User: The target is bacterial D,D-heptose 1,7-bisphosphate phosphatase.

Target sequence: MSSRRDRAIFLDRDGVINIDKEYLYKIEDFEFVDGIFDLIKSFQESGYMPIVVTNQSGIARGYYTQEDYMKLSEFMVNEFLKKGIKIEAVYHCPHSPDDDCRCRKPRSGMFSAAKSAFKLDMKNSIMIGDKDSDMLAALRAKVGRRVLFGKDKISKNATEIAESLKEIRPS

Starting minibinder: MIKISEKEDYLLIEVPIKDVEEIGDLLQKIRKKLGLPALIFVEFDEENGIARIRIYDAEEFRKRLKR

This is the structural model for those sequences.
Amino acid sequence: MSSRRDRAIFLDRDGVINIDKEYLYKIEDFEFVDGIFDLIKSFQESGYMPIVVTNQSGIARGYYTQEDYMKLSEFMVNEFLKKGIKIEAVYHCPHSPDDDCRCRKPRSGMFSAAKSAFKLDMKNSIMIGDKDSDMLAALRAKVGRRVLFGKDKISKNATEIAESLKEIRPS
Amino acid sequence: MIKISEKEDYLLIEVPIKDVEEIGDLLQKIRKKLGLPALIFVEFDEENGIARIRIYDAEEFRKRLKR
Repeated sequence: MSSRRDRAIFLDRDGVINIDKEYLYKIEDFEFVDGIFDLIKSFQESGYMPIVVTNQSGIARGYYTQEDYMKLSEFMVNEFLKKGIKIEAVYHCPHSPDDDCRCRKPRSGMFSAAKSAFKLDMKNSIMIGDKDSDMLAALRAKVGRRVLFGKDKISKNATEIAESLKEIRPS
Repeated sequence: MIKISEKEDYLLIEVPIKDVEEIGDLLQKIRKKLGLPALIFVEFDEENGIARIRIYDAEEFRKRLKR
């Protein structure tokens, strides 16, 4: 029996929050995507809980450590806090594509854990990602609004496509 | 099966991955006690079958980053 509590804005990190720079782990290399602060702030002000869901296979592949990842994640969350934006939770999957885990997108394990932890109304929640695997993971978790972000993107699993974060508005 | 450890500046919860969806009520109680907002970082460690949940008091988190 589900009880509506909170809606989430689920966000991929690489390619949505920060510019994707393969196996990024250094704070000085972390660059925010244009419009991400205004996007998250507008959804938070509309009552959405911001939650990050990110695949981080660089850990399993040995490109950076769990500690490297945590320092970067703490930096990211603090930069949002400075702007009055609270990232409620950050979920990451440290596995390689070959590990057949439950958490790596397009599997939905990170979404399911968040749903339970925060009693989320998944049907009325949104996922913003830049890959089909993000859309499929969100679909499997019954996230009702699934936005594929980027130029010339297509996915049968997305409910809408946006070329700019500025196009994505609450409800 | 659930192990809870107090660390210097966060609470660590270790739970079997198969049970991570069953601890939502516990996490909400802890989040409420830590004040608003609590900051949560979740790692899935499939090799060891463990989800690791780090829960920071938001006030303490801000203090760490100023120092």

All structures here are computed models, and the binding outcomes are predicted from them, not measured.

The first trial is I17R/I40M/F44Q. The binder's I17, in helix 1, grazes target R102. On strand 3, I40 lies against target A89 and F118, and F44 against Y91, C103 and M110. Does this trio hold the target more firmly than the starting design?

Advisor: No, less firmly, by prediction. M40 keeps the old packing, but Q44 retains only target C103, and R17 puts a positive charge near target R102. Lost aromatic packing and charge repulsion are both plausible causes, though this trial cannot separate them.

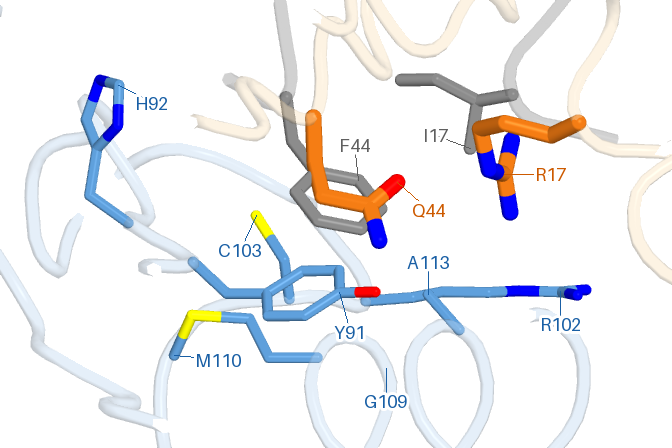
F44Q and I17R, with old side chains gray, new ones orange, and target residues including Y91, R102, C103 and M110 blue. These views use one predicted model apiece and draw its polar contacts as dashes; some don't hold up in repeat predictions, and the text doesn't count them.

User: Binder V42, on strand 3, forms backbone hydrogen bonds with target V90 and H92 and touches Y91. What's V42L likely to do to binding?

Advisor: Likely diminish it greatly. L42 keeps those contacts, so they don't explain the size of the drop. Perhaps the paired strands suit a compact, beta-branched side chain better than leucine.

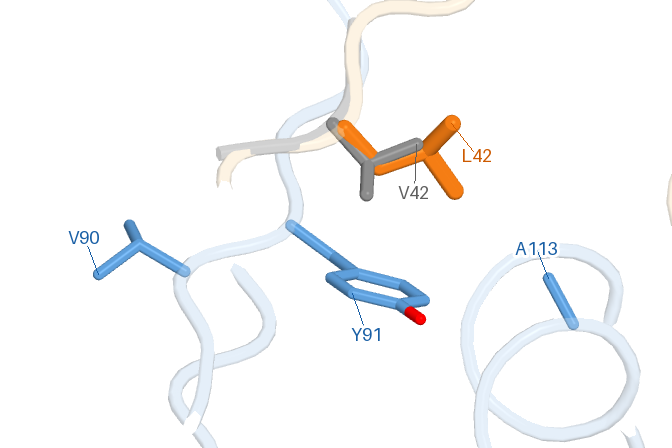
V42L with target V90, Y91 and A113.

User: Next door, binder F41 rests against target M70, S73, E74, V77 and V90. Should F41Y be avoided?

Advisor: Yes, predicted binding drops. Y41 loses target E74 and V77, suggesting that the added hydroxyl keeps the ring from settling into this largely nonpolar patch.

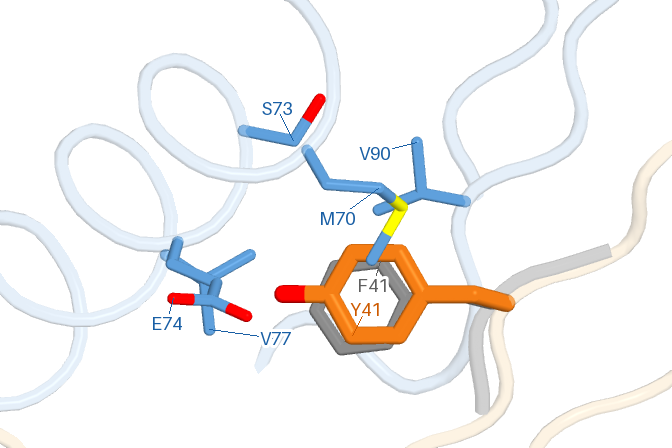
F41Y with target M70, S73, E74, V77 and V90.

User: I'm curious whether F41H, at that same patch, leaves the target bound more firmly than the current lead does.

Advisor: No, less firmly in the model. H41 hydrogen-bonds to target S73 but also gives up E74 and V77. One polar bond apparently cannot replace phenylalanine's broad packing.

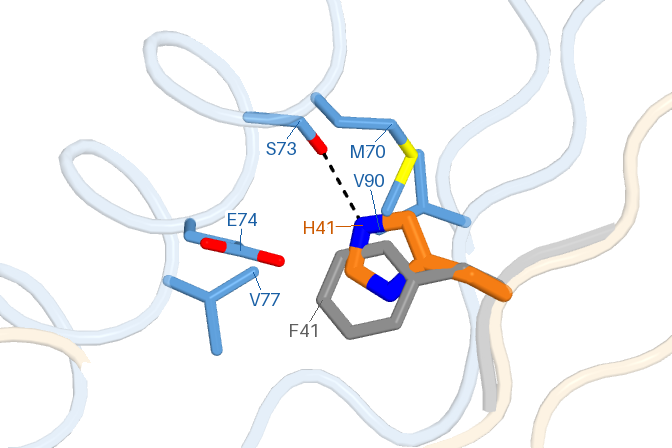
F41H among target M70, S73, E74, V77 and V90.

User: On strand 4, binder Y56 hydrogen-bonds to target E74. What's Y56V likely to do?

Advisor: Likely nothing much. V56 has no lasting contact with the target, so the bond seems dispensable in this design. The starting sequence remains the current lead.

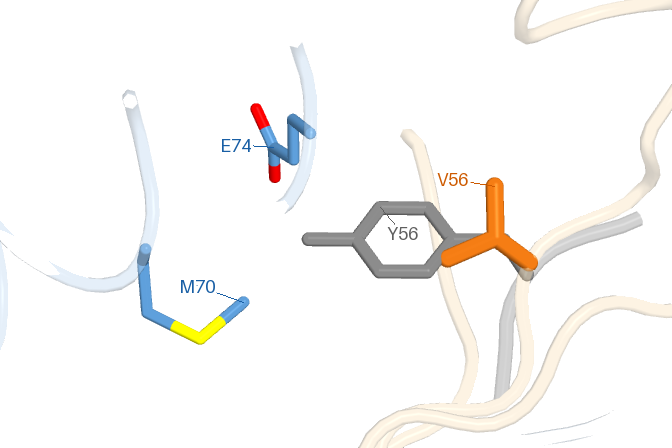
Y56V with target M70 and E74.

User: Binder G24, in helix 1, only brushes target S116 and A117. Should G24Q be avoided?

Advisor: Yes, binding is expected to fall. Q24 meets target S116, but binder V20 loses target A113, and binder E21 loses its backbone hydrogen bond to S116. The added bulk probably nudges the two helices apart.

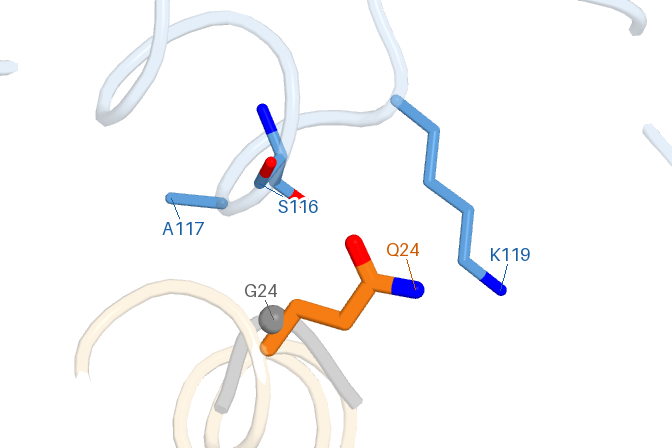
G24Q with target S116, A117 and K119.

User: F41V/Y56V/L65D replaces the binder's F41 ring, its Y56 link to target E74, and L65 in helix 2, which touches target N78. Is the target held more firmly?

Advisor: No, the prediction is a looser hold. V41 reaches only target M70, while V56 and D65 hardly engage E74 and N78. The salt bridge from binder R64 to E74 also goes. Since Y56V alone is neutral, the other mutations are suspects, but their shares are unknown.

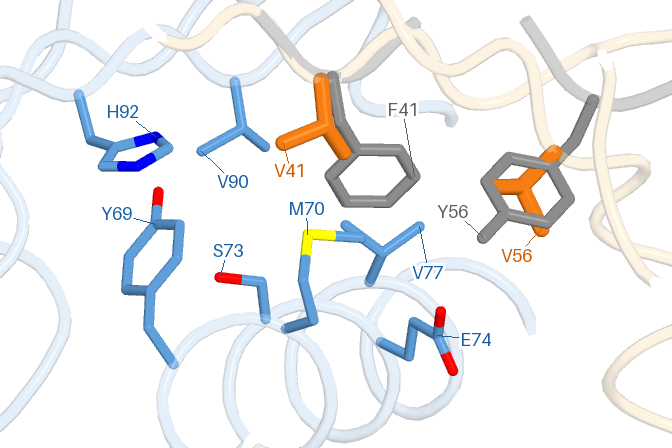
F41V and Y56V with target residues including M70, E74, V77 and V90.

User: What's R64Y likely to do, replacing the helix 2 arginine that makes that salt bridge to target E74?

Advisor: Likely diminish binding. Y64 hydrogen-bonds to E74 and leans against it, but a bulky phenol may fit too awkwardly to make up for the lost charge pair.

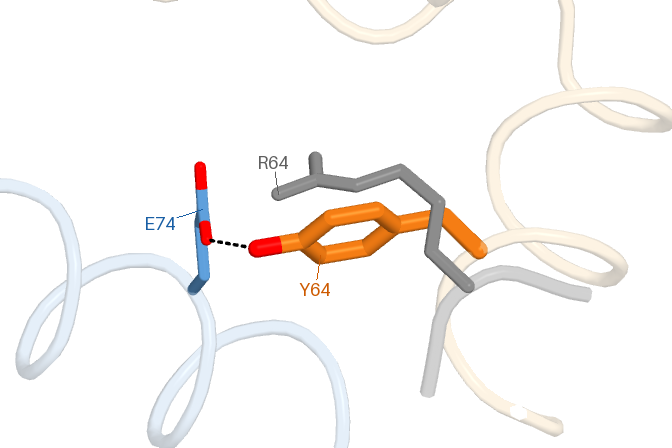
R64Y with target E74.

User: Back at binder F41, which spans target M70, S73, E74, V77 and V90, should F41L be avoided?

Advisor: Yes, modelled binding weakens. L41 keeps only M70 and V90. Being hydrophobic seems insufficient here, and the reach and flat shape of the phenyl ring probably matter too.

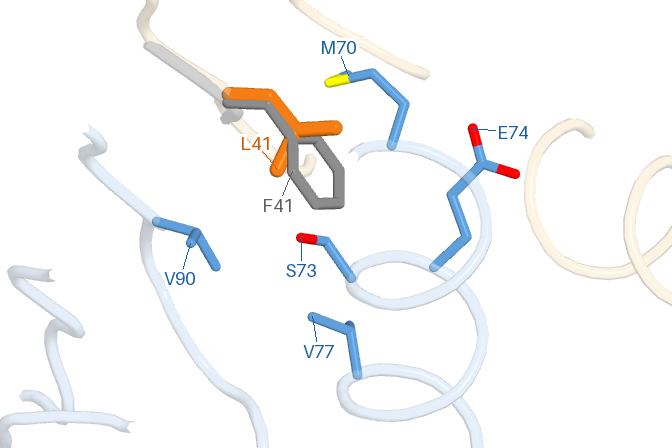
F41L beside target M70, S73, E74, V77 and V90.

User: R64H also replaces the binder's salt bridge partner for target E74. Does it leave the target bound more firmly than the current lead does?

Advisor: Yes, more firmly, as predicted, and R64H is carried forward. H64 hydrogen-bonds to E74. Tyrosine does so too, so the bond alone doesn't explain the gain, but the smaller ring may supply it with less crowding.

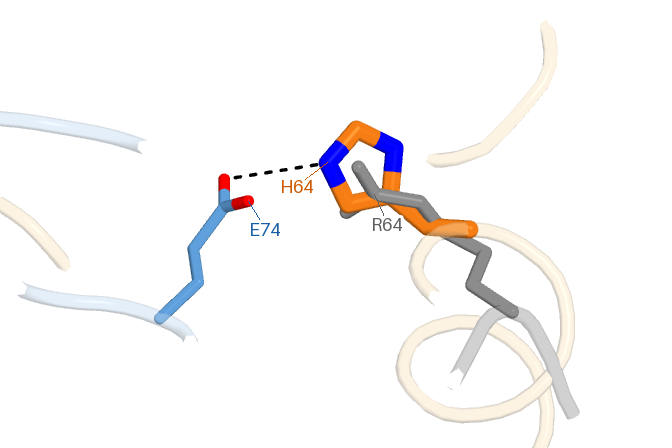
R64H with target E74.

User: In this lead, binder I17 has no stable target contact, F44 sits against target Y91, C103 and M110, and L65 against E74 and N78. What's I17R/F44W/L65E likely to do?

Advisor: Likely diminish binding sharply. The model finds no reliable placement for the binder, so new contacts can't be read. An oversized tryptophan, arginine near target R102 or glutamate near target E74 could each contribute.

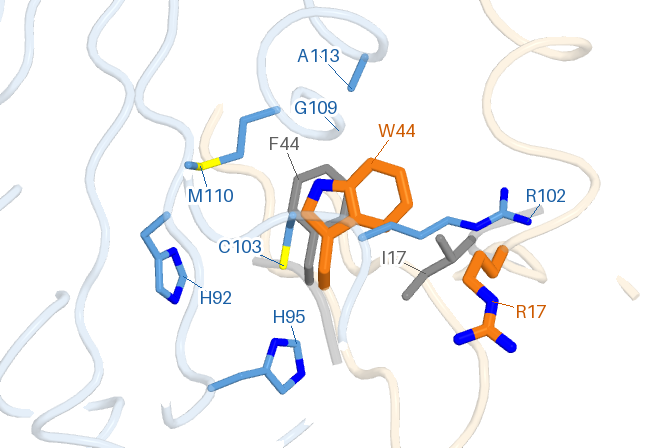
F44W and I17R with target residues including H95, R102, C103 and M110.

User: Binder E43, on strand 3, touches target Q66 and H92. Should E43Y be avoided?

Advisor: Yes, computed binding drops. Y43 keeps both partners and adds target P94, so the contacts don't account for the loss. Touching more of the target is no guarantee of improvement.

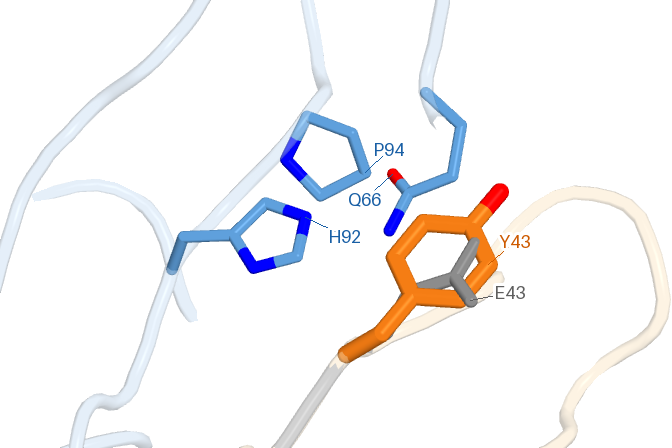
E43Y with target Q66, H92 and P94.

User: Binder Y56 still hydrogen-bonds to target E74. I'm curious whether Y56H gives a firmer hold than the current lead.

Advisor: No, a far weaker one is predicted. H56 makes no persistent contact, and binder H64 loses its bond to E74 as well. Y56V is neutral alongside R64, so tyrosine may matter more once that arginine is gone, or histidine at 56 may itself be disruptive.

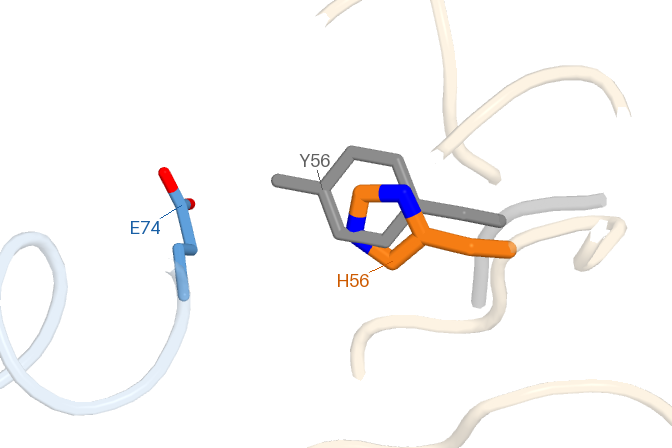
Y56H with target E74.

User: In helix 1, binder E21 contacts target S112 and S116, with a backbone hydrogen bond to the latter. What's E21K likely to do?

Advisor: Likely diminish binding. K21 keeps the backbone bond but no longer nestles against either serine. A positive charge may also be unwelcome near the stretch of target that carries K119.

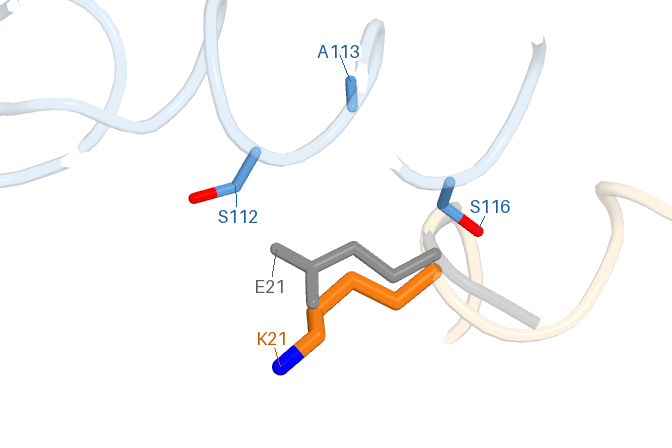
E21K with target S112, A113 and S116.

User: Binder I40 pairs its backbone with target E88 and V90 and lies against A89 and F118. Should I40Q be avoided?

Advisor: No, it boosts predicted binding and joins R64H in the current lead. Q40 keeps the same contacts. Elsewhere, binder R31 trades its salt bridge with target E88 for a hydrogen bond to the backbone of target A117, which binder Q28 lets go, and binder L39 loses target V77. The rearrangement may help, but the contacts give no clear cause.

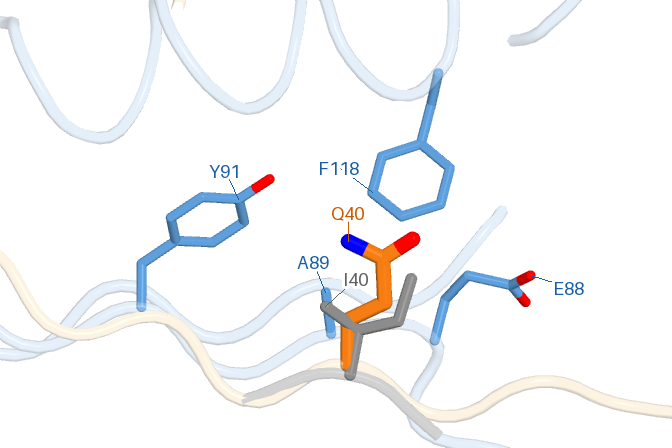
I40Q with target E88, A89, Y91 and F118.

User: Now consider V20I/L39I/E46K. Binder V20, in helix 1, touches target A113, and L39, on strand 3, touches K86. The binder's loop residue E46 lies against target H95 and C101, with hydrogen bonds to H95 and the R102 backbone. Is the target bound more firmly?

Advisor: Yes, more firmly in the prediction, and all three are kept. I20 still meets target A113, and I39 adds V77. K46 retains H95 and C101, reaches D99 and D100, and bonds to the backbone of D99 instead of R102. Lysine plausibly suits this acidic loop, and beta-branched isoleucine suits a strand, but no single mutation can be credited.

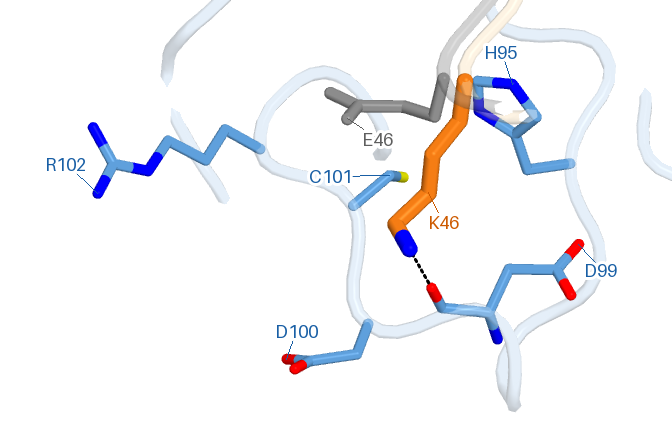
E46K with target H95, D99, D100, C101 and R102.

User: Binder F44 rests on target Y91, C103 and M110 and now has a backbone hydrogen bond to H95. What's F44W alone likely to do?

Advisor: Likely diminish binding severely. W44 keeps H95 and C103 and picks up C101, but leaves Y91 and M110. Binder I20 also slips from target A113 toward C103 and G109. The larger ring probably cannot fit phenylalanine's site and displaces helix 1.

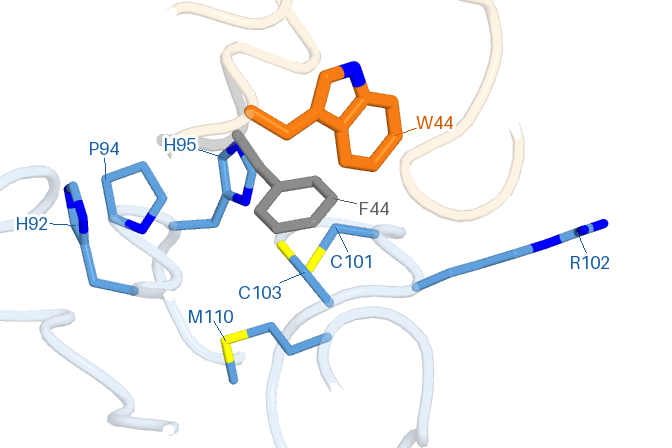
F44W with target residues including H95, C101, C103 and M110.

User: Binder E21 touches target S112 and keeps its backbone bond to S116. Should E21V be avoided?

Advisor: Not necessarily; it's predicted to be neutral, and the current lead stays as it is. V21 preserves both contacts, and binder G24 gains a backbone bond to S116. The negative charge thus seems unnecessary, and lysine's trouble may be its positive charge or lost packing.

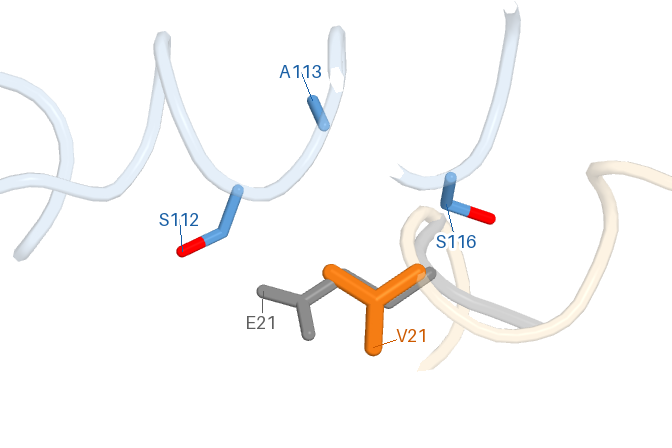
E21V with target S112, A113 and S116.

User: Which design comes out best, and what does this target want from a binder?

Advisor: The best carries V20I/L39I/I40Q/E46K/R64H. It is predicted to bind far better than the start, with a confidently modelled interface.

Final sequence: MIKISEKEDYLLIEVPIKDIEEIGDLLQKIRKKLGLPAIQFVEFDKENGIARIRIYDAEEFRKHLKR

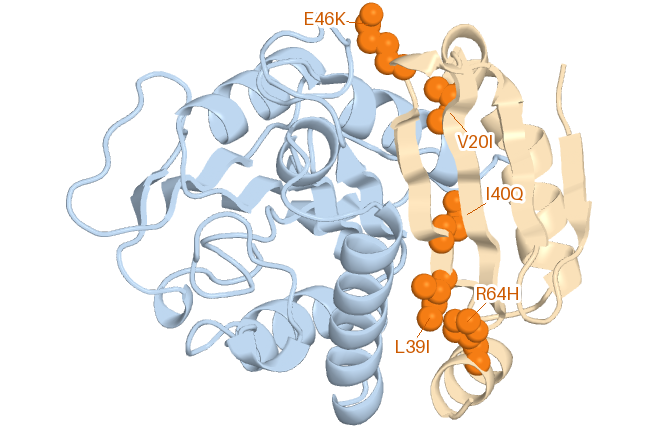
The whole final complex, with the target pale blue, the binder pale orange, and side chains that differ from the start as orange spheres.

The predictions favor a binder whose strand 3 pairs, through positions 40 and 42, with the backbone of target E88, V90 and H92, and whose side chains fit closely. That means phenylalanine at 41 for the patch around target M70 and V77, valine at 42 against Y91, and phenylalanine at 44 against Y91, C103 and M110. Glutamine is preferred to isoleucine at 40.

Around this core, they favor histidine at 64 with tyrosine at 56, both bonding to target E74. Isoleucines at 20 and 39 and a lysine at 46, facing target D99 and D100, are favored as a set. Glycine suits position 24, and position 21 accepts glutamate or valine.

They argue against tyrosine, histidine or leucine at 41, glutamine at 24, lysine at 21 and tyrosine at 43 or 64, and most strongly against leucine at 42, tryptophan at 44 and histidine at 56 alongside H64.